Side-chain replacements in a minibinder against CheW

The target is the bacterial chemotaxis protein CheW.

Target sequence: MEQLSGKYLTFSLGKEEYGIPIGRVKEIIGMMEITEVPRTPSFIRGVINLRGKIIPLMDLRLKFGLQEKEYTERTCIIVVEMIGEERSIQMMGVVVDMVSEVVNITEGETEAPPQYGGGQVRFLAGMGKVKGKVVMLLDVHKVLDDQEMAMIKEIKGA

Starting binder sequence: SPNFRMPVEEFLLFSAFIGREIARKKGIDPDKLPNYELNEIFFDALDEGMTDEEFERYLEEFKAQ

Folding the sequences together gives this model.
């Protein structure tokens, strides 16, 4: 059983709320100039130069097949650690519609991820129920598959 | 606290406050660190197993300012 309780940074994509464990968040910044990288999946918006570090940007709306909307003053980049095989760590920027709050989610407030057609939604570790709202808890190990992680390593190495 | 909830803007201030306290205890002048390094110090401490008691103590100190 995965440990789902803990403190989460919550954010919105469209009309839904998501959460990432706060310990995986390294920085929250506004939108920056994006340098596009050719021949990447559509959900990779490109890279940013964060104080000399090249940080790949992922648009979770596109990754999850949600509707795009134009960036606004509330659009943010969450710099997070994504975890690959053998616990390798890749720093990435995640574009989100708005960052909301940090909230503690207790074990009693968590549920298993939804199952459709006999399978789990891959990128969710679970669901949090906080103040009558549902927060989809992301599994940082499962947002990107191995091939996507390898591609991202090449972008940073280039 | 199992009911902890804080808007992100306030949380970033709280995070920087804790980062400053941890830096000071390590002999690092927190005034020489930008906010993102102070925040990173706190996030790392959480990931490394900051106890609920330590967290609540910092929260009480932060609110008393």
């Amino acid at each position: 059983m995965e440990q789902l309780s803990g403190k989460y940074l919550t954010f919105s994509l469209g009309k839904e709320e998501y959460g990432i464990p706060i310990g995986r968040v390294k920085e929250i910044i506004g939108m920056m100039e994006i340098t596009e990288v050719p021949r990447t999946p559509s959900f990779i918006r490109g890279v940013i130069n964060l104080r000399g570090k090249i940080i790949p940007l992922m648009d979770l709306r596109l990754k999850f097949g949600l509707q795009e909307k134009e960036y606004t003053e509330r659009t943010c980049i969450i710099v997070v650690e994504m975890i690959g095989e053998e616990r390798s760590i890749q720093m990435m920027g995640v574009v989100v519609d708005m960052v909301s709050e940090v909230v503690n989610i207790t074990e009693g407030e968590t549920e298993a991820p939804p199952q459709y057609g006999g399978g789990q939604v891959r990128f969710l570790a679970g669901m949090g129920k906080v103040k009558g709202k549902v927060v989809m808890l992301l599994d940082v190990h499962k947002v990107l598959d191995d091939q996507e992680m390898a591609m991202i390593k090449e972008i940073k190495g280039a | 606290s199992p009911n902890f909830r804080m808007p992100v803007e306030e949380f970033l201030l709280f995070s920087a406050f804790i980062g400053r306290e941890i830096a000071r205890k390590k002999g690092i002048d927190p005034d020489k660190l930008p906010n993102y390094e102070l925040n990173e110090i706190f996030f790392d401490a959480l990931d490394e197993g900051m106890t609920d008691e330590e967290f609540e103590r910092y929260l009480e100190e932060f609110k008393a300012q």

Every structure and binding outcome described here is computed rather than measured.

Trial 1. The binder's leucine 12, in its first helix, is changed to isoleucine. The predicted effect on binding is null. Leucine only grazes the target's Ile28, and isoleucine makes no lasting contact. The binder's Tyr36 also loses its hydrogen bond to the target's Arg51, so neither contact appears essential. The starting design remains the parent.

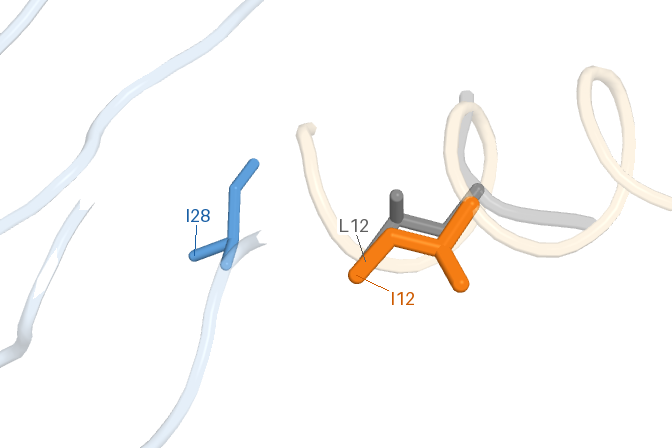
Leucine 12 to isoleucine beside target Ile28, with the old side chain gray, the new one orange and target residues blue. Here and below, any dashes link polar atoms that lie close in one sampled model; some don't hold up in repeat predictions, and the text doesn't count them.

Trial 2. The replacements are arginine 5 to glutamine, tyrosine 36 to histidine and phenylalanine 43 to asparagine. The variant is predicted to bind worse and is dropped. In the parent, Arg5 forms a salt bridge with the target's Glu101, while in the second helix Tyr36 meets target Arg51 and Phe43 covers target Ile22, Val25 and Lys26. Smaller, more polar residues may sacrifice that packing, but the variant cannot be placed reliably on the target.

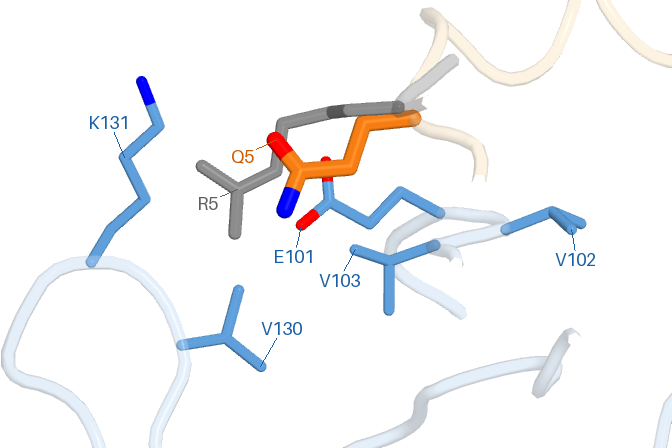
Arginine 5 to glutamine, overlaid on the parent's pose, near target Glu101, Val103 and Lys131.

Trial 3. Phenylalanine 4 goes to methionine, proline 7 to alanine and aspartate 47 to tryptophan. The predicted outcome is a looser binder, and the parent stands. Phe4 lies against the target's Lys7 and Val102, with a backbone hydrogen bond to Asn104, whereas the binder's Pro7 and Asp47 make only glancing contacts. Flexible methionine may be a poor substitute for a flat ring, although the variant's pose is too uncertain to tell.

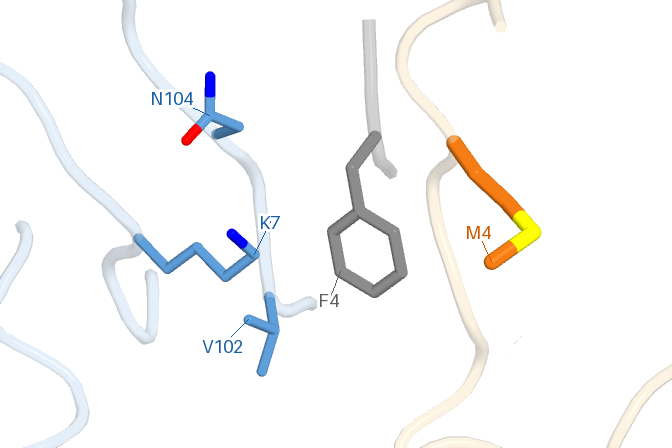
Phenylalanine 4 to methionine, overlaid on the parent's pose, with target Lys7, Val102 and Asn104.

Trial 4. Proline 2 is changed to serine and asparagine 39 to lysine. The modelled association is stronger than the parent's, and this variant becomes the parent. Serine keeps the opening loop's hydrogen bond with the target's Asn104, made through the backbone, and position 39 has no steady contact before or after. Elsewhere, the binder's Asp47 gains a salt bridge to target Lys26, while Tyr36 loses its hydrogen bond to target Arg51. The benefit may be indirect and cannot be assigned to either replacement.

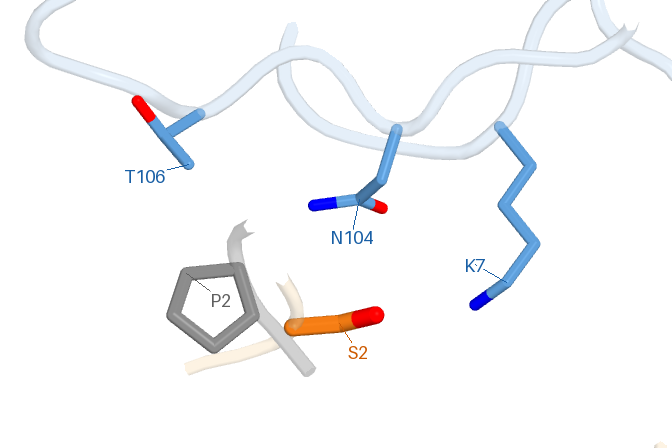
Proline 2 to serine near target Lys7, Asn104 and Thr106.

Trial 5. The second helix receives tyrosine 36 to proline, phenylalanine 43 to tyrosine and leucine 46 to phenylalanine. The predicted effect is strongly unfavorable, so the parent is kept. Phe43 and Leu46 share the target's Ile22, and Tyr36 rests on its Arg51. No dependable pose emerges for the variant. Proline could disturb the helix, and the larger residues could crowd the nonpolar patch.

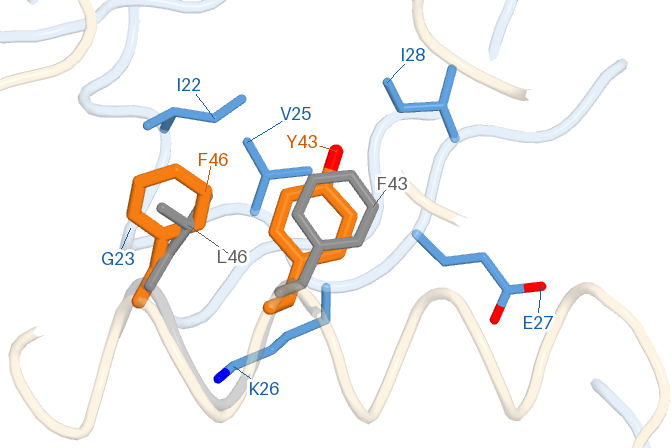
Phenylalanine 43 to tyrosine and leucine 46 to phenylalanine, overlaid on the parent's pose, near target Ile22, Val25 and Lys26.

Trial 6. Phenylalanine 11 goes to leucine and tyrosine 36 to isoleucine. The variant is predicted to bind far worse and is discarded. From the first helix, Phe11 spans the target's Ile22 and Val102, while Tyr36 contacts its Arg51. The new contacts are uncertain, but both substitutes are hydrophobic, which suggests that ring size or shape matters at one or both sites.

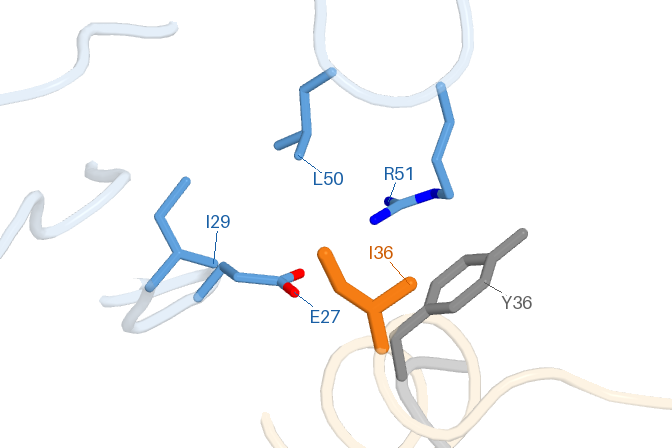
Tyrosine 36 to isoleucine near target Glu27, Ile29, Leu50 and Arg51.

Trial 7. The replacements are serine 1 to asparagine, arginine 5 to glutamine and aspartate 47 to glutamate. The predicted outcome is a tighter binder, which becomes the parent. Arg5, in the binder's short strand, pairs with the target's Glu101 but sits near the positive Lys131. Neutral glutamine hydrogen-bonds to both and still lies against Glu101 and Val103, plausibly relieving repulsion. Glu47 keeps the salt bridge to target Lys26 but not the aspartate's bridge to Arg24, and Asn1 newly brushes target Lys7 and Asn104. Their separate contributions are unknown, though glutamine now seems an unlikely sole cause of the loss in trial 2.

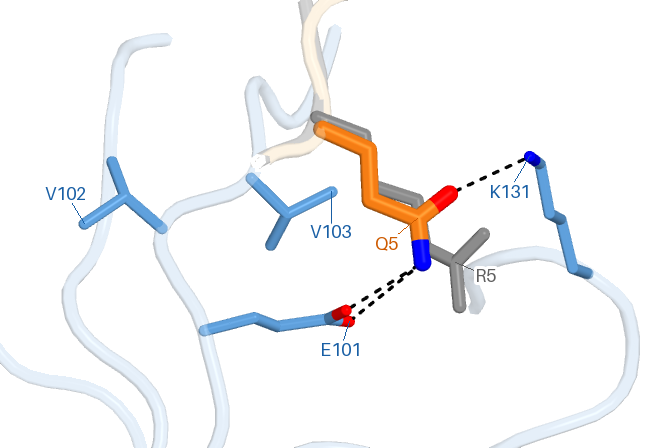
Arginine 5 to glutamine with target Glu101, Val102, Val103 and Lys131.

Trial 8. Phenylalanine 4 is changed to isoleucine, proline 7 to methionine and glutamate 47 to lysine. The modelled association is much weaker, and the parent stays. The variant gives up the ring beside the target's Lys7 and Val102 and reverses the charge facing its Lys26. Either could be costly, but without a trustworthy pose neither can be separated from the strand change at position 7.

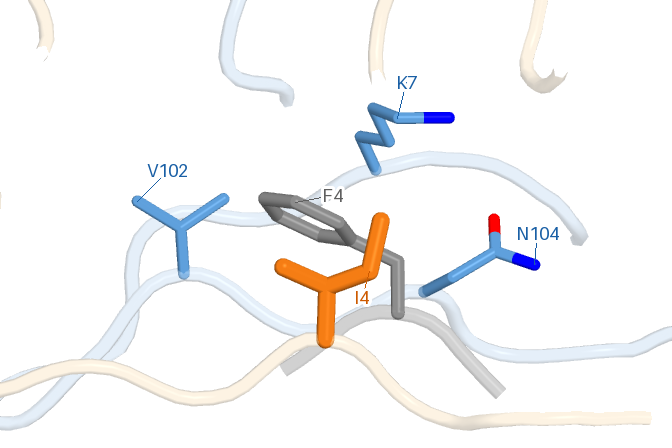
Phenylalanine 4 to isoleucine beside target Lys7, Val102 and Asn104.

Trial 9. Serine 2 goes to asparagine, phenylalanine 4 to leucine and valine 8 to histidine. The predicted effect is severely unfavorable, and none is retained. Val8 sits against the target's Val99 and Ser100 and hydrogen-bonds backbone to backbone with the latter. Bulkier, polar histidine may fit poorly there, but the Phe4 ring is also gone and the variant's placement is unresolved.

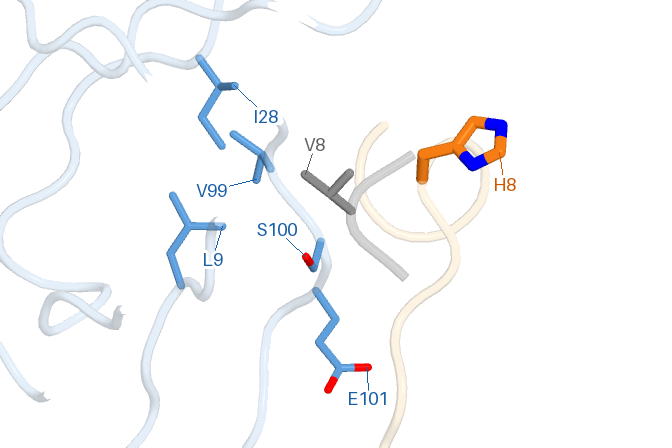
Valine 8 to histidine, overlaid on the parent's pose, near target Leu9, Ile28, Val99 and Ser100.

Trial 10. Asparagine 1 is changed to leucine and glutamate 47 to lysine. The variant is predicted to bind worse and is set aside. Leu1 still skims the target's Asn104 but no longer its Lys7. Glu47 pairs with target Lys26 despite the nearby negative Glu81, whereas Lys47 pairs with Glu81 instead. The salt bridges appear not to be interchangeable, although Leu1 may share responsibility.

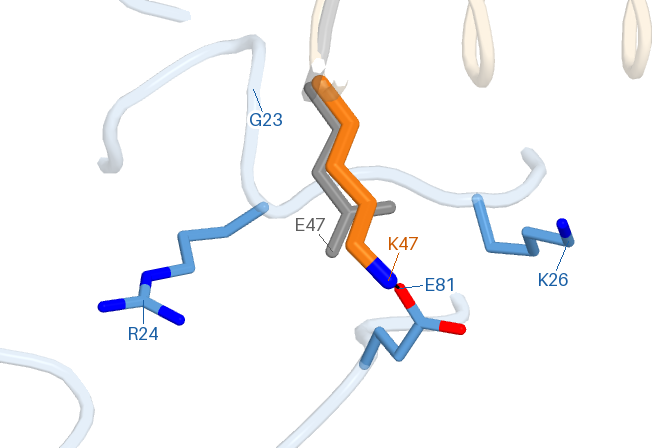
Glutamate 47 to lysine among target Arg24, Lys26 and Glu81.

Trial 11. The replacements are phenylalanine 43 to asparagine and glutamate 47 to aspartate. The predicted outcome is a looser binder, leaving the parent in place. Asn43 trades the ring's packing over target Ile22, Val25 and Lys26 for a hydrogen bond to the Lys26 backbone. Asp47 preserves its position's salt bridge to Lys26, but the binder's Asp44 loses its own. Polar bonding probably compensates poorly for the lost nonpolar cover.

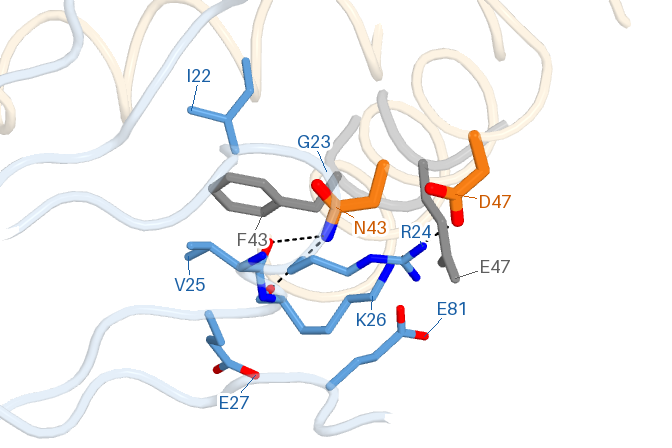
Phenylalanine 43 to asparagine and glutamate 47 to aspartate near target Ile22, Val25, Lys26 and Glu81.

Trial 12. Glutamine 5 goes to lysine and phenylalanine 55 to leucine. The modelled association is far weaker, and the parent is unchanged. Lysine would return positive charge to the vicinity of the target's Lys131, while leucine removes the third helix's ring from target Lys7. Both are plausible costs, but the variant has no reliable pose to confirm them.

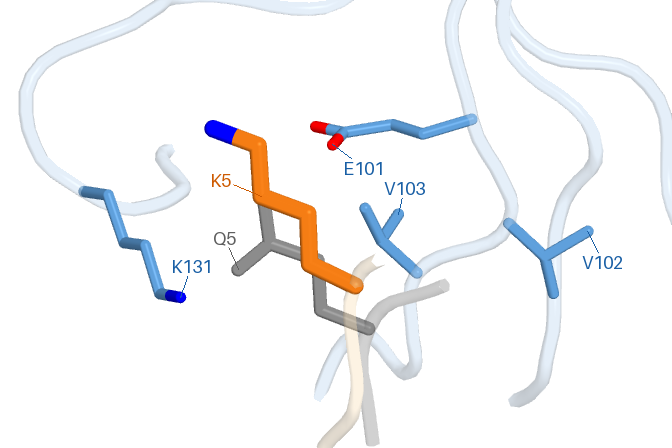
Glutamine 5 to lysine near target Glu101, Val103 and Lys131.

Trial 13. Phenylalanine 11 is changed to tryptophan, tyrosine 36 to glutamine and phenylalanine 43 to aspartate. The predicted effect is strongly unfavorable, and the variant is dropped. Its contacts cannot be established. Tryptophan may be too large for the space by target Ile22 and Val102, glutamine offers target Arg51 no ring, and aspartate would bring charge onto a largely nonpolar patch.

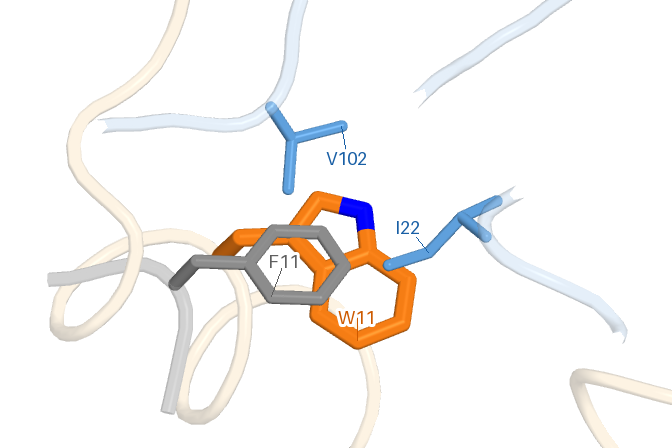
Phenylalanine 11 to tryptophan beside target Ile22 and Val102.

Trial 14. Glutamine 5 goes to tyrosine, tyrosine 36 to glutamate and glutamate 40 to tryptophan. The variant is predicted to bind much worse, so the parent holds. Tyrosine may not reproduce Gln5's hydrogen bonds to target Glu101 and Lys131, and Glu40 has no steady contact to lose. Glutamate could in principle pair with target Arg51, but no credible pose supports this.

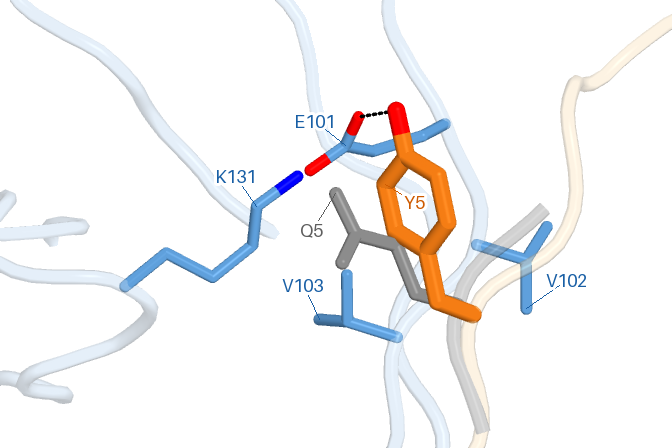
Glutamine 5 to tyrosine near target Glu101, Val103 and Lys131.

Trial 15. The replacements are phenylalanine 4 to leucine and glutamate 47 to proline. The predicted outcome is a far looser binder, which is not kept. Leu4 retains the backbone bond to target Asn104 and the contact with Lys7, but no longer reaches Val102. Pro47 forfeits the salt bridge, merely grazes target Gly23 and Lys26, and may strain its helix. Both losses could contribute.

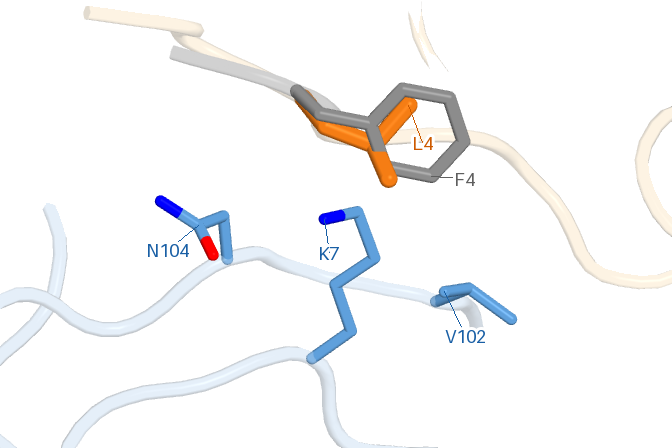
Phenylalanine 4 to leucine with target Lys7, Val102 and Asn104.

Trial 16. Glutamate 56, in the third helix, is changed to aspartate. The modelled association is stronger, and the variant becomes the parent. The side chain shortens while keeping its charge, and neither version steadily touches the target. The gain belongs to this replacement, but its contacts do not explain it.

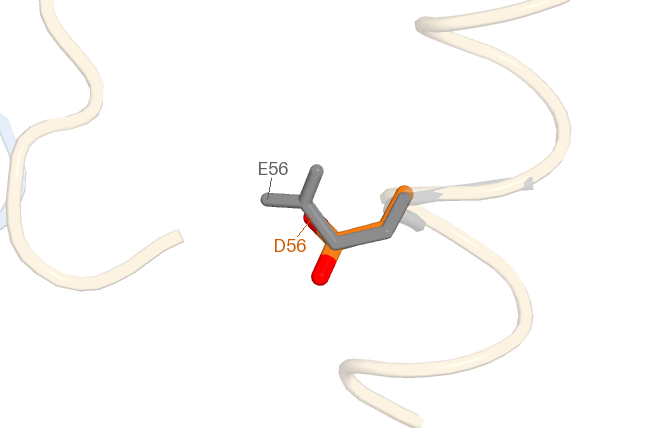
Glutamate 56 to aspartate, with no target residue close enough to be drawn.

Trial 17. Serine 15 goes to lysine, glutamate 21 to lysine and tyrosine 36 to aspartate. The predicted effect is severely unfavorable, and the parent remains. Ser15 and Glu21, in the first helix, make no lasting target contact, whereas Tyr36 leans on target Arg51. Short aspartate may be unable to replace that packing despite its complementary charge, though the variant's pose is uncertain.

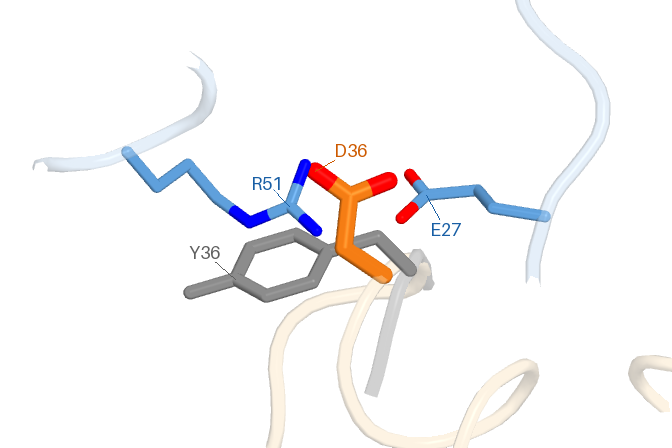
Tyrosine 36 to aspartate, overlaid on the parent's pose, near target Glu27 and Arg51.

Trial 18. Serine 15 is changed to lysine and tyrosine 36 to aspartate. The variant is predicted to bind far worse and is discarded. It again lacks a dependable pose, so the replacement at position 21 is not needed for the decline. Loss of the ring against target Arg51 is a reasonable inference, but Lys15 could also interfere.

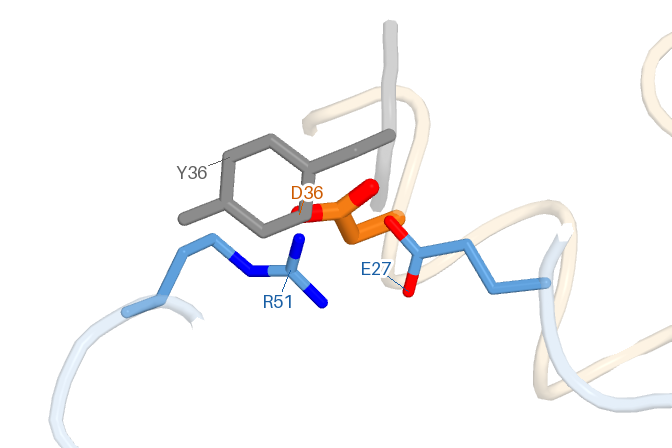
Tyrosine 36 to aspartate beside target Glu27 and Arg51.

The best design is the variant from trial 16, which has a confidently modelled interface and is predicted to bind far better than the start. It carries Asn1, Ser2, Gln5, Lys39, Glu47 and Asp56.

Final binder sequence: NSNFQMPVEEFLLFSAFIGREIARKKGIDPDKLPNYELKEIFFDALEEGMTDEEFDRYLEEFKAQ

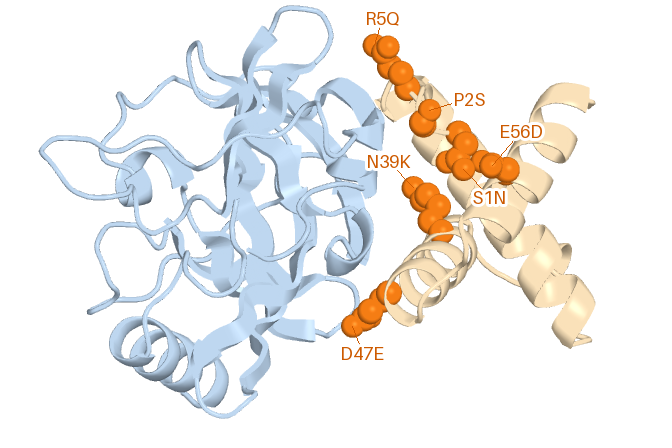
The final complex, with the target pale blue, the binder pale orange and side chains that differ from the start as orange spheres.

The predictions favor a binder whose Phe4, Met6 and Val8 pair backbone to backbone with the target's strand at Asn104, Val102 and Ser100. Around that pairing they favor the original nonpolar side chains: Phe4 and Phe11 on target Val102, Phe11 and Leu46 on Ile22, Phe43 on Val25 and Lys26, and Phe55 on Lys7. Tyr36 belongs against target Arg51, apparently more for packing than for hydrogen bonding.

At the polar margins, the predictions favor neutral glutamine at binder position 5, near target Glu101 and Lys131, and acidic residues at 44 and 47 facing target Lys26. The final model also pairs the binder's Glu40 with target Lys53 and its Asp52 with target Lys7. They disfavor replacing the interface rings, putting proline in the second helix, and placing lysine at 5 or 47. Because those replacements always come in combination, the individual preferences remain inferences.